Our target is superoxide dismutase from Pseudomonadota, possibly a single domain of it: MKLLCLDVPQPGARLEKYAPHIRDEVRHAWKLYKSGAMRDIYFRQDRPGVSIIAEFASVEEAREALAQFPLAKVGLIDWEIIPLGPFVNWEILFAPAETGRVGGA

Here is our starting binder: GEELTEDQFDEVFDIFLDVMVESGGNFDDEETLRRLLEASTNLSSGQIEEILALFFEFAEEASGNPFDPYQFFWLLLFFFMRWYDRYFRR

This is the structural model for those sequences.
Amino acid sequence: MKLLCLDVPQPGARLEKYAPHIRDEVRHAWKLYKSGAMRDIYFRQDRPGVSIIAEFASVEEAREALAQFPLAKVGLIDWEIIPLGPFVNWEILFAPAETGRVGGA
Amino acid sequence: GEELTEDQFDEVFDIFLDVMVESGGNFDDEETLRRLLEASTNLSSGQIEEILALFFEFAEEASGNPFDPYQFFWLLLFFFMRWYDRYFRR
């Protein structure tokens, strides 16, 4: 399944505290990219942070893998994980049911 | 160019990342990168020069994140993701 993953700075997190971890944070992201789990990553332009498009079998697997990022391990960030599906409104054009399968996967 | 193996990509990534750490986020040190790639990998001189040329061309064109003081570490990741995709994930 595809997931949108957002880093969430935790109380007391300051950007200078990331310095001891940033090498291994980026190295772990590279590992996830090569494995196919991290499909893309973007800088947020509204605040310091990243937006990851991920592929995992479940939200639970994604949570476990993202928790291995050094910044998450030390409690400086958490991960907000938003499962994504296809845009089902295209499928409503061909589905007979009034409710279709929108949101009901 | 000639395709690198998965292990060669990791070696090159780790060298660039280590130089970035030692320089405090400055990735303009092309000569240090060249020497480390020559000493620590089995890449040809042609492969090394191609990697360096592509990286610094990418870095000239890359749009950073002014809110992120670690942006150069992430730009390094972006370069390797895009370079890897050219040869392995088209």

Every structure here, and every verdict on binding, is computed rather than measured.

## Mutant 1: Y70I

Y70I is expected to leave the complex about as strong as with the starting design, our baseline. In binder helix 4, Y70 lies against the target's L15, Y18, A19 and I22, hydrogen-bonding to the backbone of L15 and A19. Isoleucine keeps only the packing with L15 and I22, so those bonds seem dispensable here. We keep tyrosine.

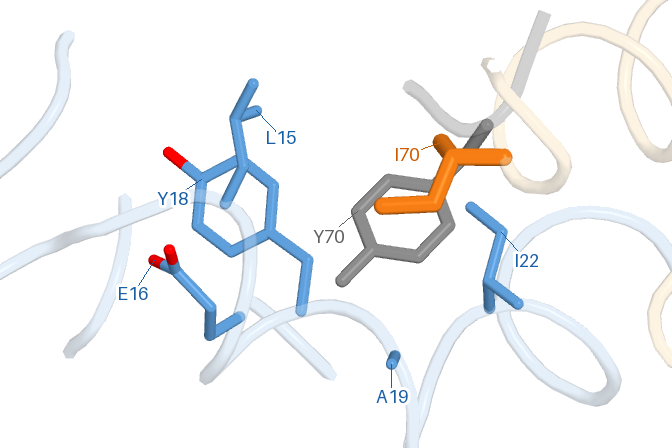
Y70I, with the old side chain gray, the new one orange, and target residues L15, E16, Y18, A19 and I22 blue. The close-ups each come from a single predicted structure, whose polar contacts are dashed; a bond that most other predictions lack is treated as absent in the text.

## Mutant 2: E61K

With E61K, the modelled interaction keeps the strength of the baseline. Neither side chain at this helix 3 position holds on to the target, which may be why reversing the charge matters so little. The baseline stands.

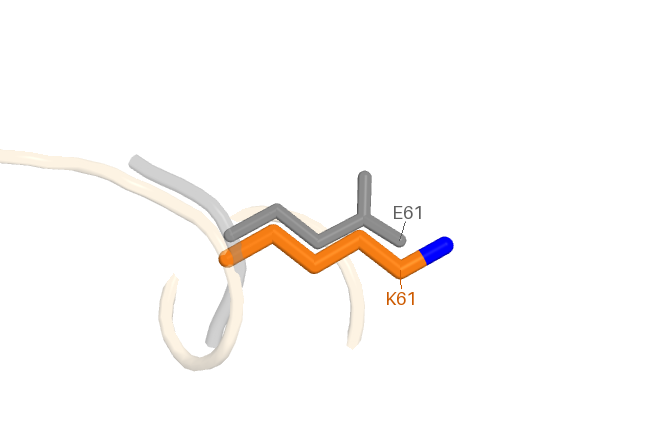
E61K, with no target residue near enough to draw.

## Mutant 3: R82I

Now the binder is changed by R82I, and predicted binding suffers. From helix 4, R82 forms a salt bridge with the target's D40, whereas isoleucine finds no lasting partner. Losing that charge pairing with nothing to replace it is the likely cost.

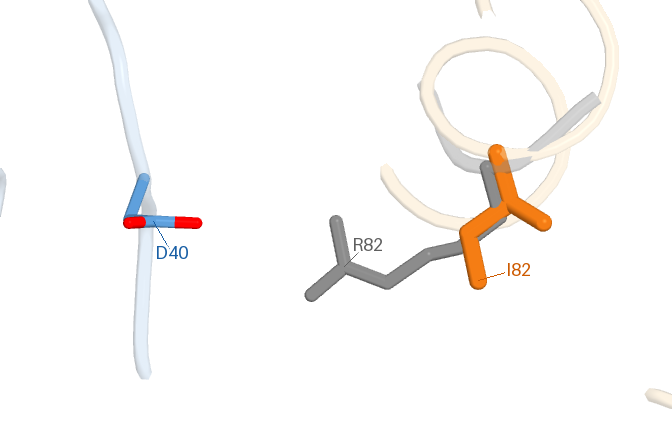
R82I beside target residue D40.

## Mutant 4: L77R

Against the baseline, L77R is predicted to make a poorer binder. L77, in helix 4, nestles against the target's nonpolar A29, W30 and I41. Arginine instead pairs with target D40 and hydrogen-bonds to Y42 and the I41 backbone, while binder Y70 and W74 lose some packing. The new polar bonds apparently cannot replace the hydrophobic fit.

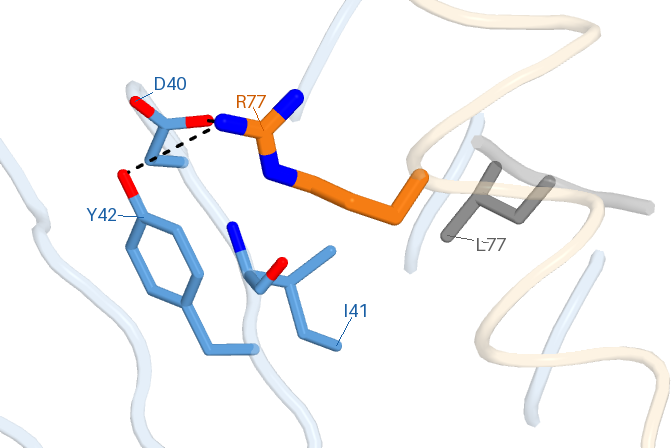
L77R with target D40, I41 and Y42, the old binder laid onto the new pose.

## Mutant 5: M81F

M81F is likely to be very detrimental to binding. M81, also in helix 4, fits among the target's Y33, M38, D40 and I41. Phenylalanine keeps most of this and reaches target W30, but binder E6 loses its salt bridge to target K34, and binder N65 lets go of target F43 and R44. Perhaps the rigid ring shifts the binder where flexible methionine adapts.

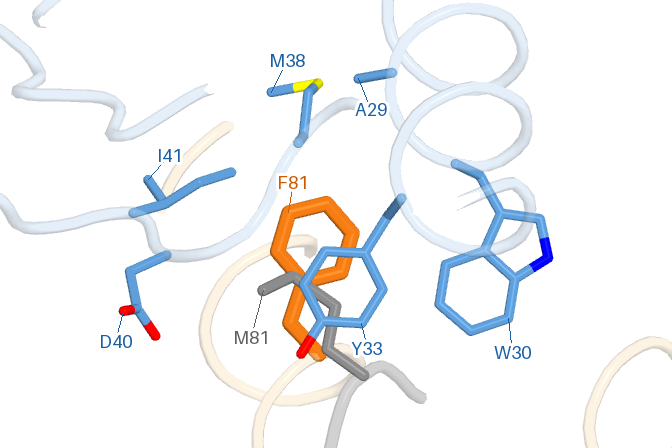
M81F among target residues including W30, Y33, M38 and I41.

## Mutant 6: Y84R

Basically, Y84R pushes predicted binding upward. Late in helix 4, tyrosine rests against the target's W30, Y33 and K34. Arginine stays against both rings and adds a hydrogen bond to Y33, as does the backbone of binder M81. A positive group that can both lie on aromatic rings and donate hydrogen bonds plausibly suits this patch. We carry Y84R into the baseline.

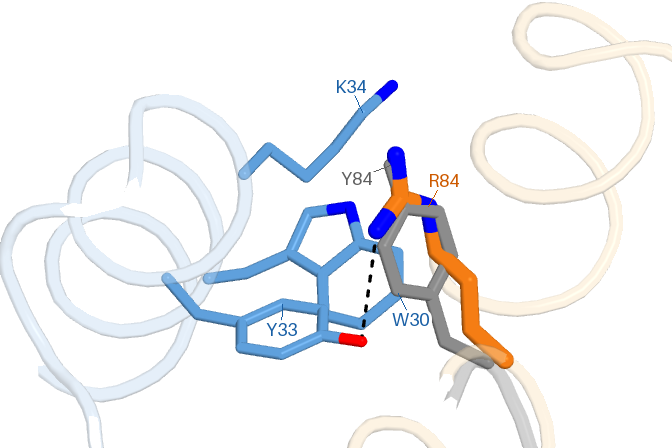
Y84R with target W30, Y33 and K34.

## Mutant 7: D85I

Note that D85I is expected to weaken the complex greatly. One step further along helix 4, D85 touches the target's Y33 and hydrogen-bonds to it. Isoleucine still touches, but its side chain cannot form that bond, and binder N65 and Y70 also lose bonds to the target's backbone. This suggests that Y33 needs a polar partner here.

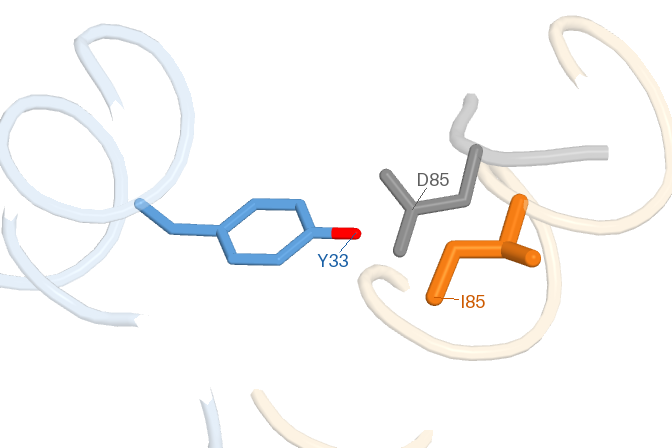
D85I beside target Y33.

## Mutant 8: F67A

With F67A, the computed interaction loses strength against the baseline. F67, in the loop before helix 4, only grazes the target's P48, and alanine makes no stable contact. Nearby, binder N65 loses its bonds to the backbone of target R44 and R47, and binder D68 leaves P48. The ring may help shape the loop.

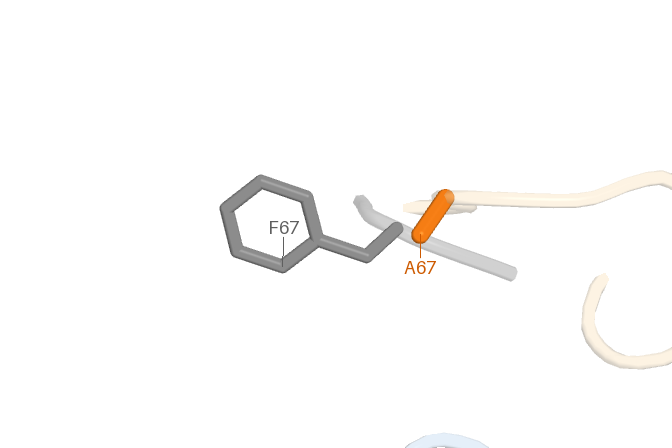
F67A, with no target residue close enough to show.

## Mutant 9: F78K

Next comes F78K, with no net effect on predicted binding. In helix 4, F78 merely brushes the target's D40 and I41. Lysine bonds to the I41 backbone and forms a salt bridge with D40, while binder R82 loses its own. It looks like one charge pair traded for another, and we keep F78.

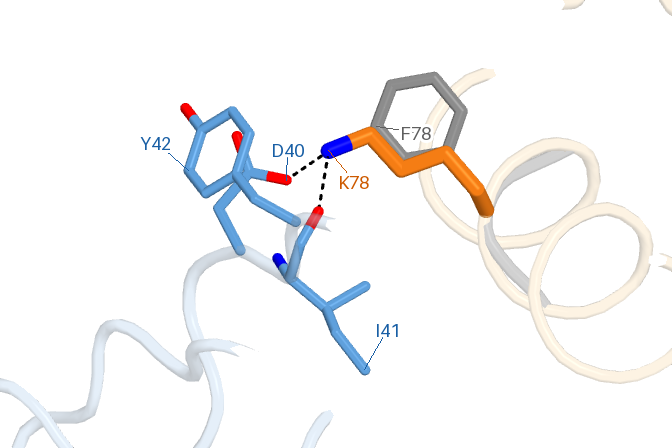
F78K with target D40, I41 and Y42.

## Mutant 10: F67L

F67L is predicted to leave us with a poorer binder than the baseline. Leucine gives up the light touch on target P48, and binder N65 and D68 lose the same contacts as with alanine. So hydrophobicity alone seems insufficient, and the loop may need the ring's size or shape.

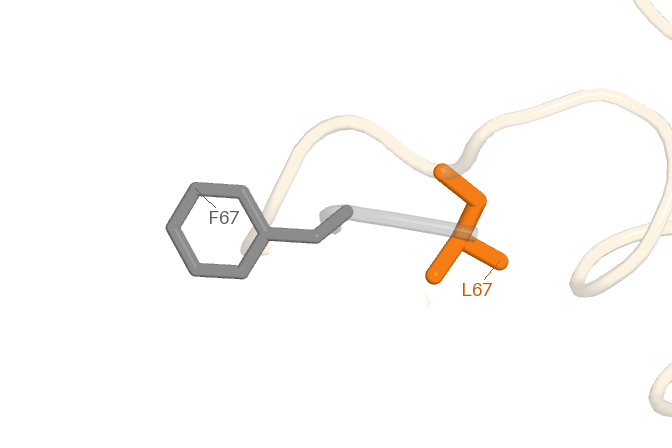
F67L, the old binder laid onto the new pose, with no target residue in drawing range.

## Mutant 11: A62I

Relative to the baseline, A62I is likely to benefit binding. Neither residue at this helix 3 position steadily touches the target, so direct contacts don't explain it. Elsewhere, binder E6 gains packing and a backbone hydrogen bond with target K34, and binder F13 reaches target V26, while binder N65 and D68 lose contacts. The larger side chain may adjust how the helices sit. A62I joins Y84R in the baseline.

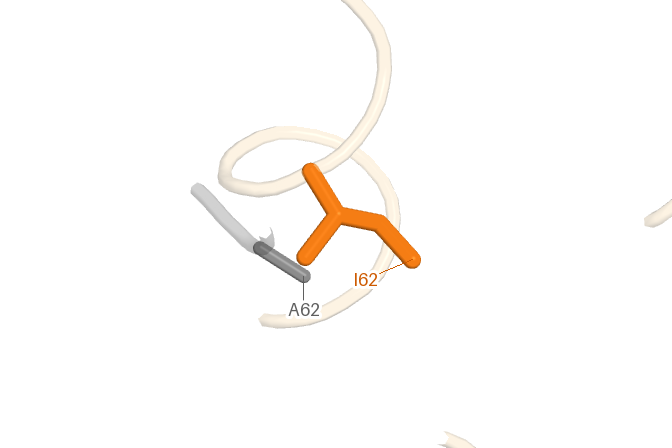
A62I, the old binder laid onto the new pose, with no target residue near enough to draw.

## Mutant 12: A59R

Put simply, A59R pushes modelled binding sharply downward. Again we are in helix 3, with no lasting target contact before or after. Yet binder E6 and R84 both stop packing against target K34. A long, charged side chain might disturb the binder's own packing, though the contacts leave the cause open.

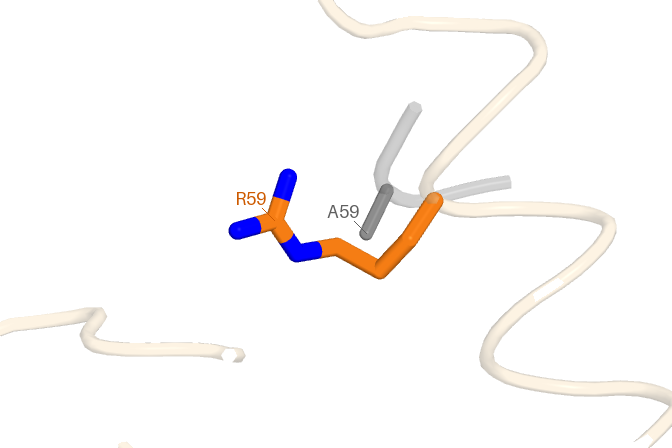
A59R, with no target residue close enough to show.

## Mutant 13: F78K

F78K, now made alongside A62I, is expected to weaken the complex. Lysine again pairs with target D40 and bonds to the I41 backbone. In this baseline, however, F78 sits properly against I41, so there is probably more to lose. You can see how an edit's effect depends on its background.

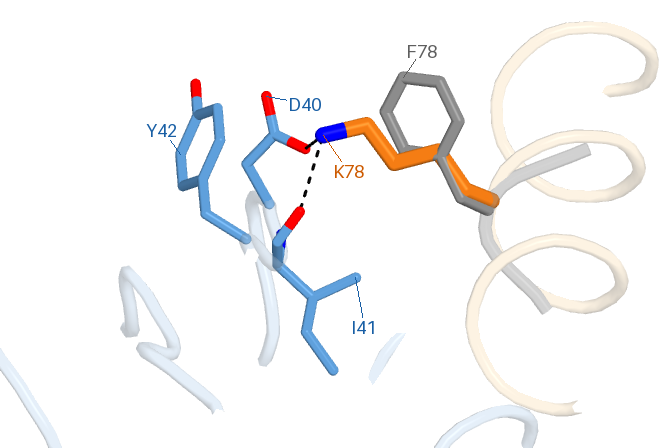
F78K beside target D40, I41 and Y42.

## Mutant 14: L77V

With L77V, the predicted interaction loses a great deal of strength. Leucine now lies against the target's V26, A29 and W30. The shorter valine keeps V26 and A29 and picks up I41, but loses W30, as arginine did. Reaching that ring seems important, and valine's branching also tends to suit helices less well.

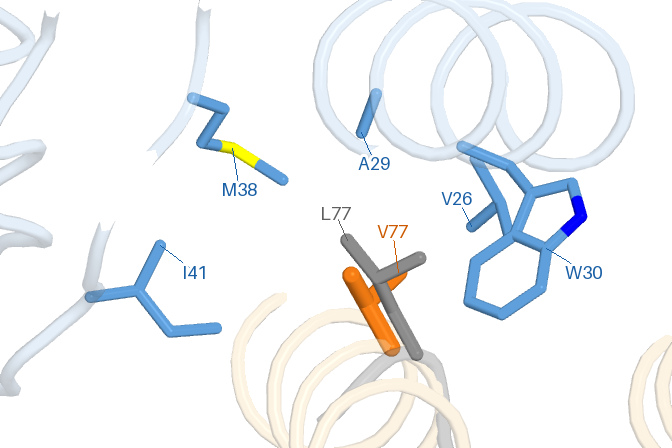
L77V among target V26, A29, W30, M38 and I41.

## Mutant 15: F80L

The binder is changed by F80L, and what follows is a severe drop in predicted binding. In helix 4, F80 leans on the target's W30. The mutant cannot be placed reliably on the target, so we cannot read its contacts. Lost aromatic packing is a reasonable guess, but only that.

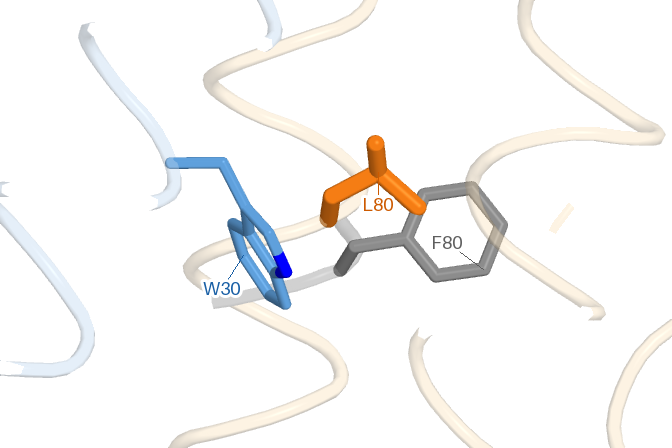
F80L with target W30.

## Mutant 16: R84D

Against the baseline, R84D is predicted to make a far poorer binder. Arginine spans the target's W30, Y33 and K34. Aspartate keeps only Y33, including a hydrogen bond, while binder D85 loses its own bond to that residue. Since tyrosine also reached W30, short reach is a plausible cause, perhaps worsened by adjacent negative charges.

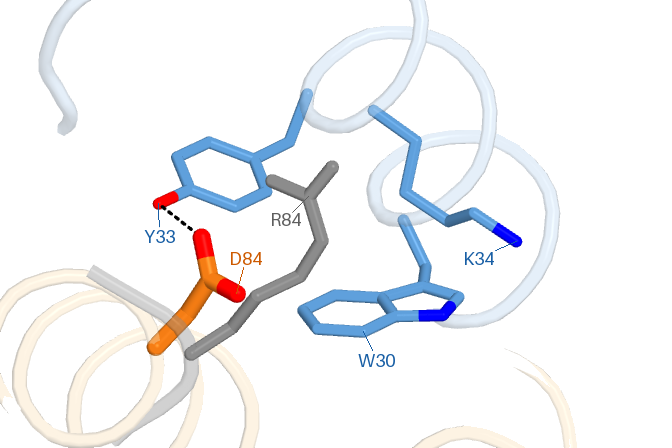
R84D with target W30, Y33 and K34.

## What this target wants

Our best design carries Y84R and A62I, and is predicted to bind far better than the start, with a confidently modelled interface: GEELTEDQFDEVFDIFLDVMVESGGNFDDEETLRRLLEASTNLSSGQIEEILALFFEFAEEISGNPFDPYQFFWLLLFFFMRWRDRYFRR

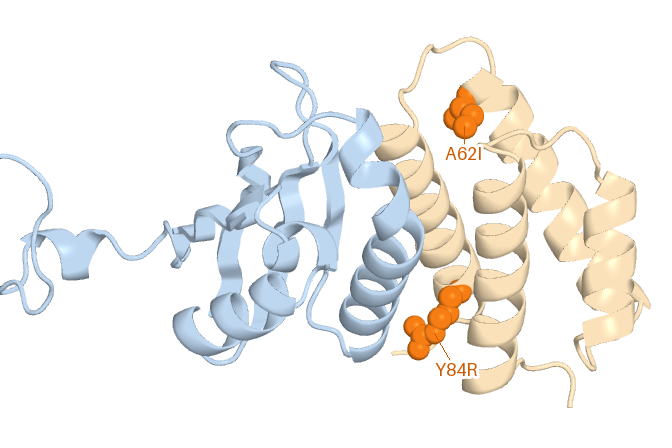
The final complex, target pale blue and binder pale orange, with the side chains from A62I and Y84R as orange spheres.

So what do the predictions favor? First, a hydrophobic face on binder helix 4. W74 and F78 meet target I41, leucine at 77 and phenylalanine at 80 reach target W30, and flexible M81 fits among target Y33, M38 and I41. At the edge of that face, they favor arginine at 84 and aspartate at 85, both hydrogen-bonding to target Y33.

Helix 1, untested by these edits, supplies acidic E6, D10, D14 and D18 for the target's K34, R27 and R23, with packing from binder F13, L17 and V21. Away from direct contact, the predictions favor alanine at binder position 59, isoleucine at 62 and phenylalanine at 67.

They argue against shortening or charging L77, putting a ring at 81, removing the ring at 80, making 84 acidic, or swapping R82 or D85 for isoleucine. And where a hydrophobic side chain already sits well, they favor keeping it over trading it for a salt bridge.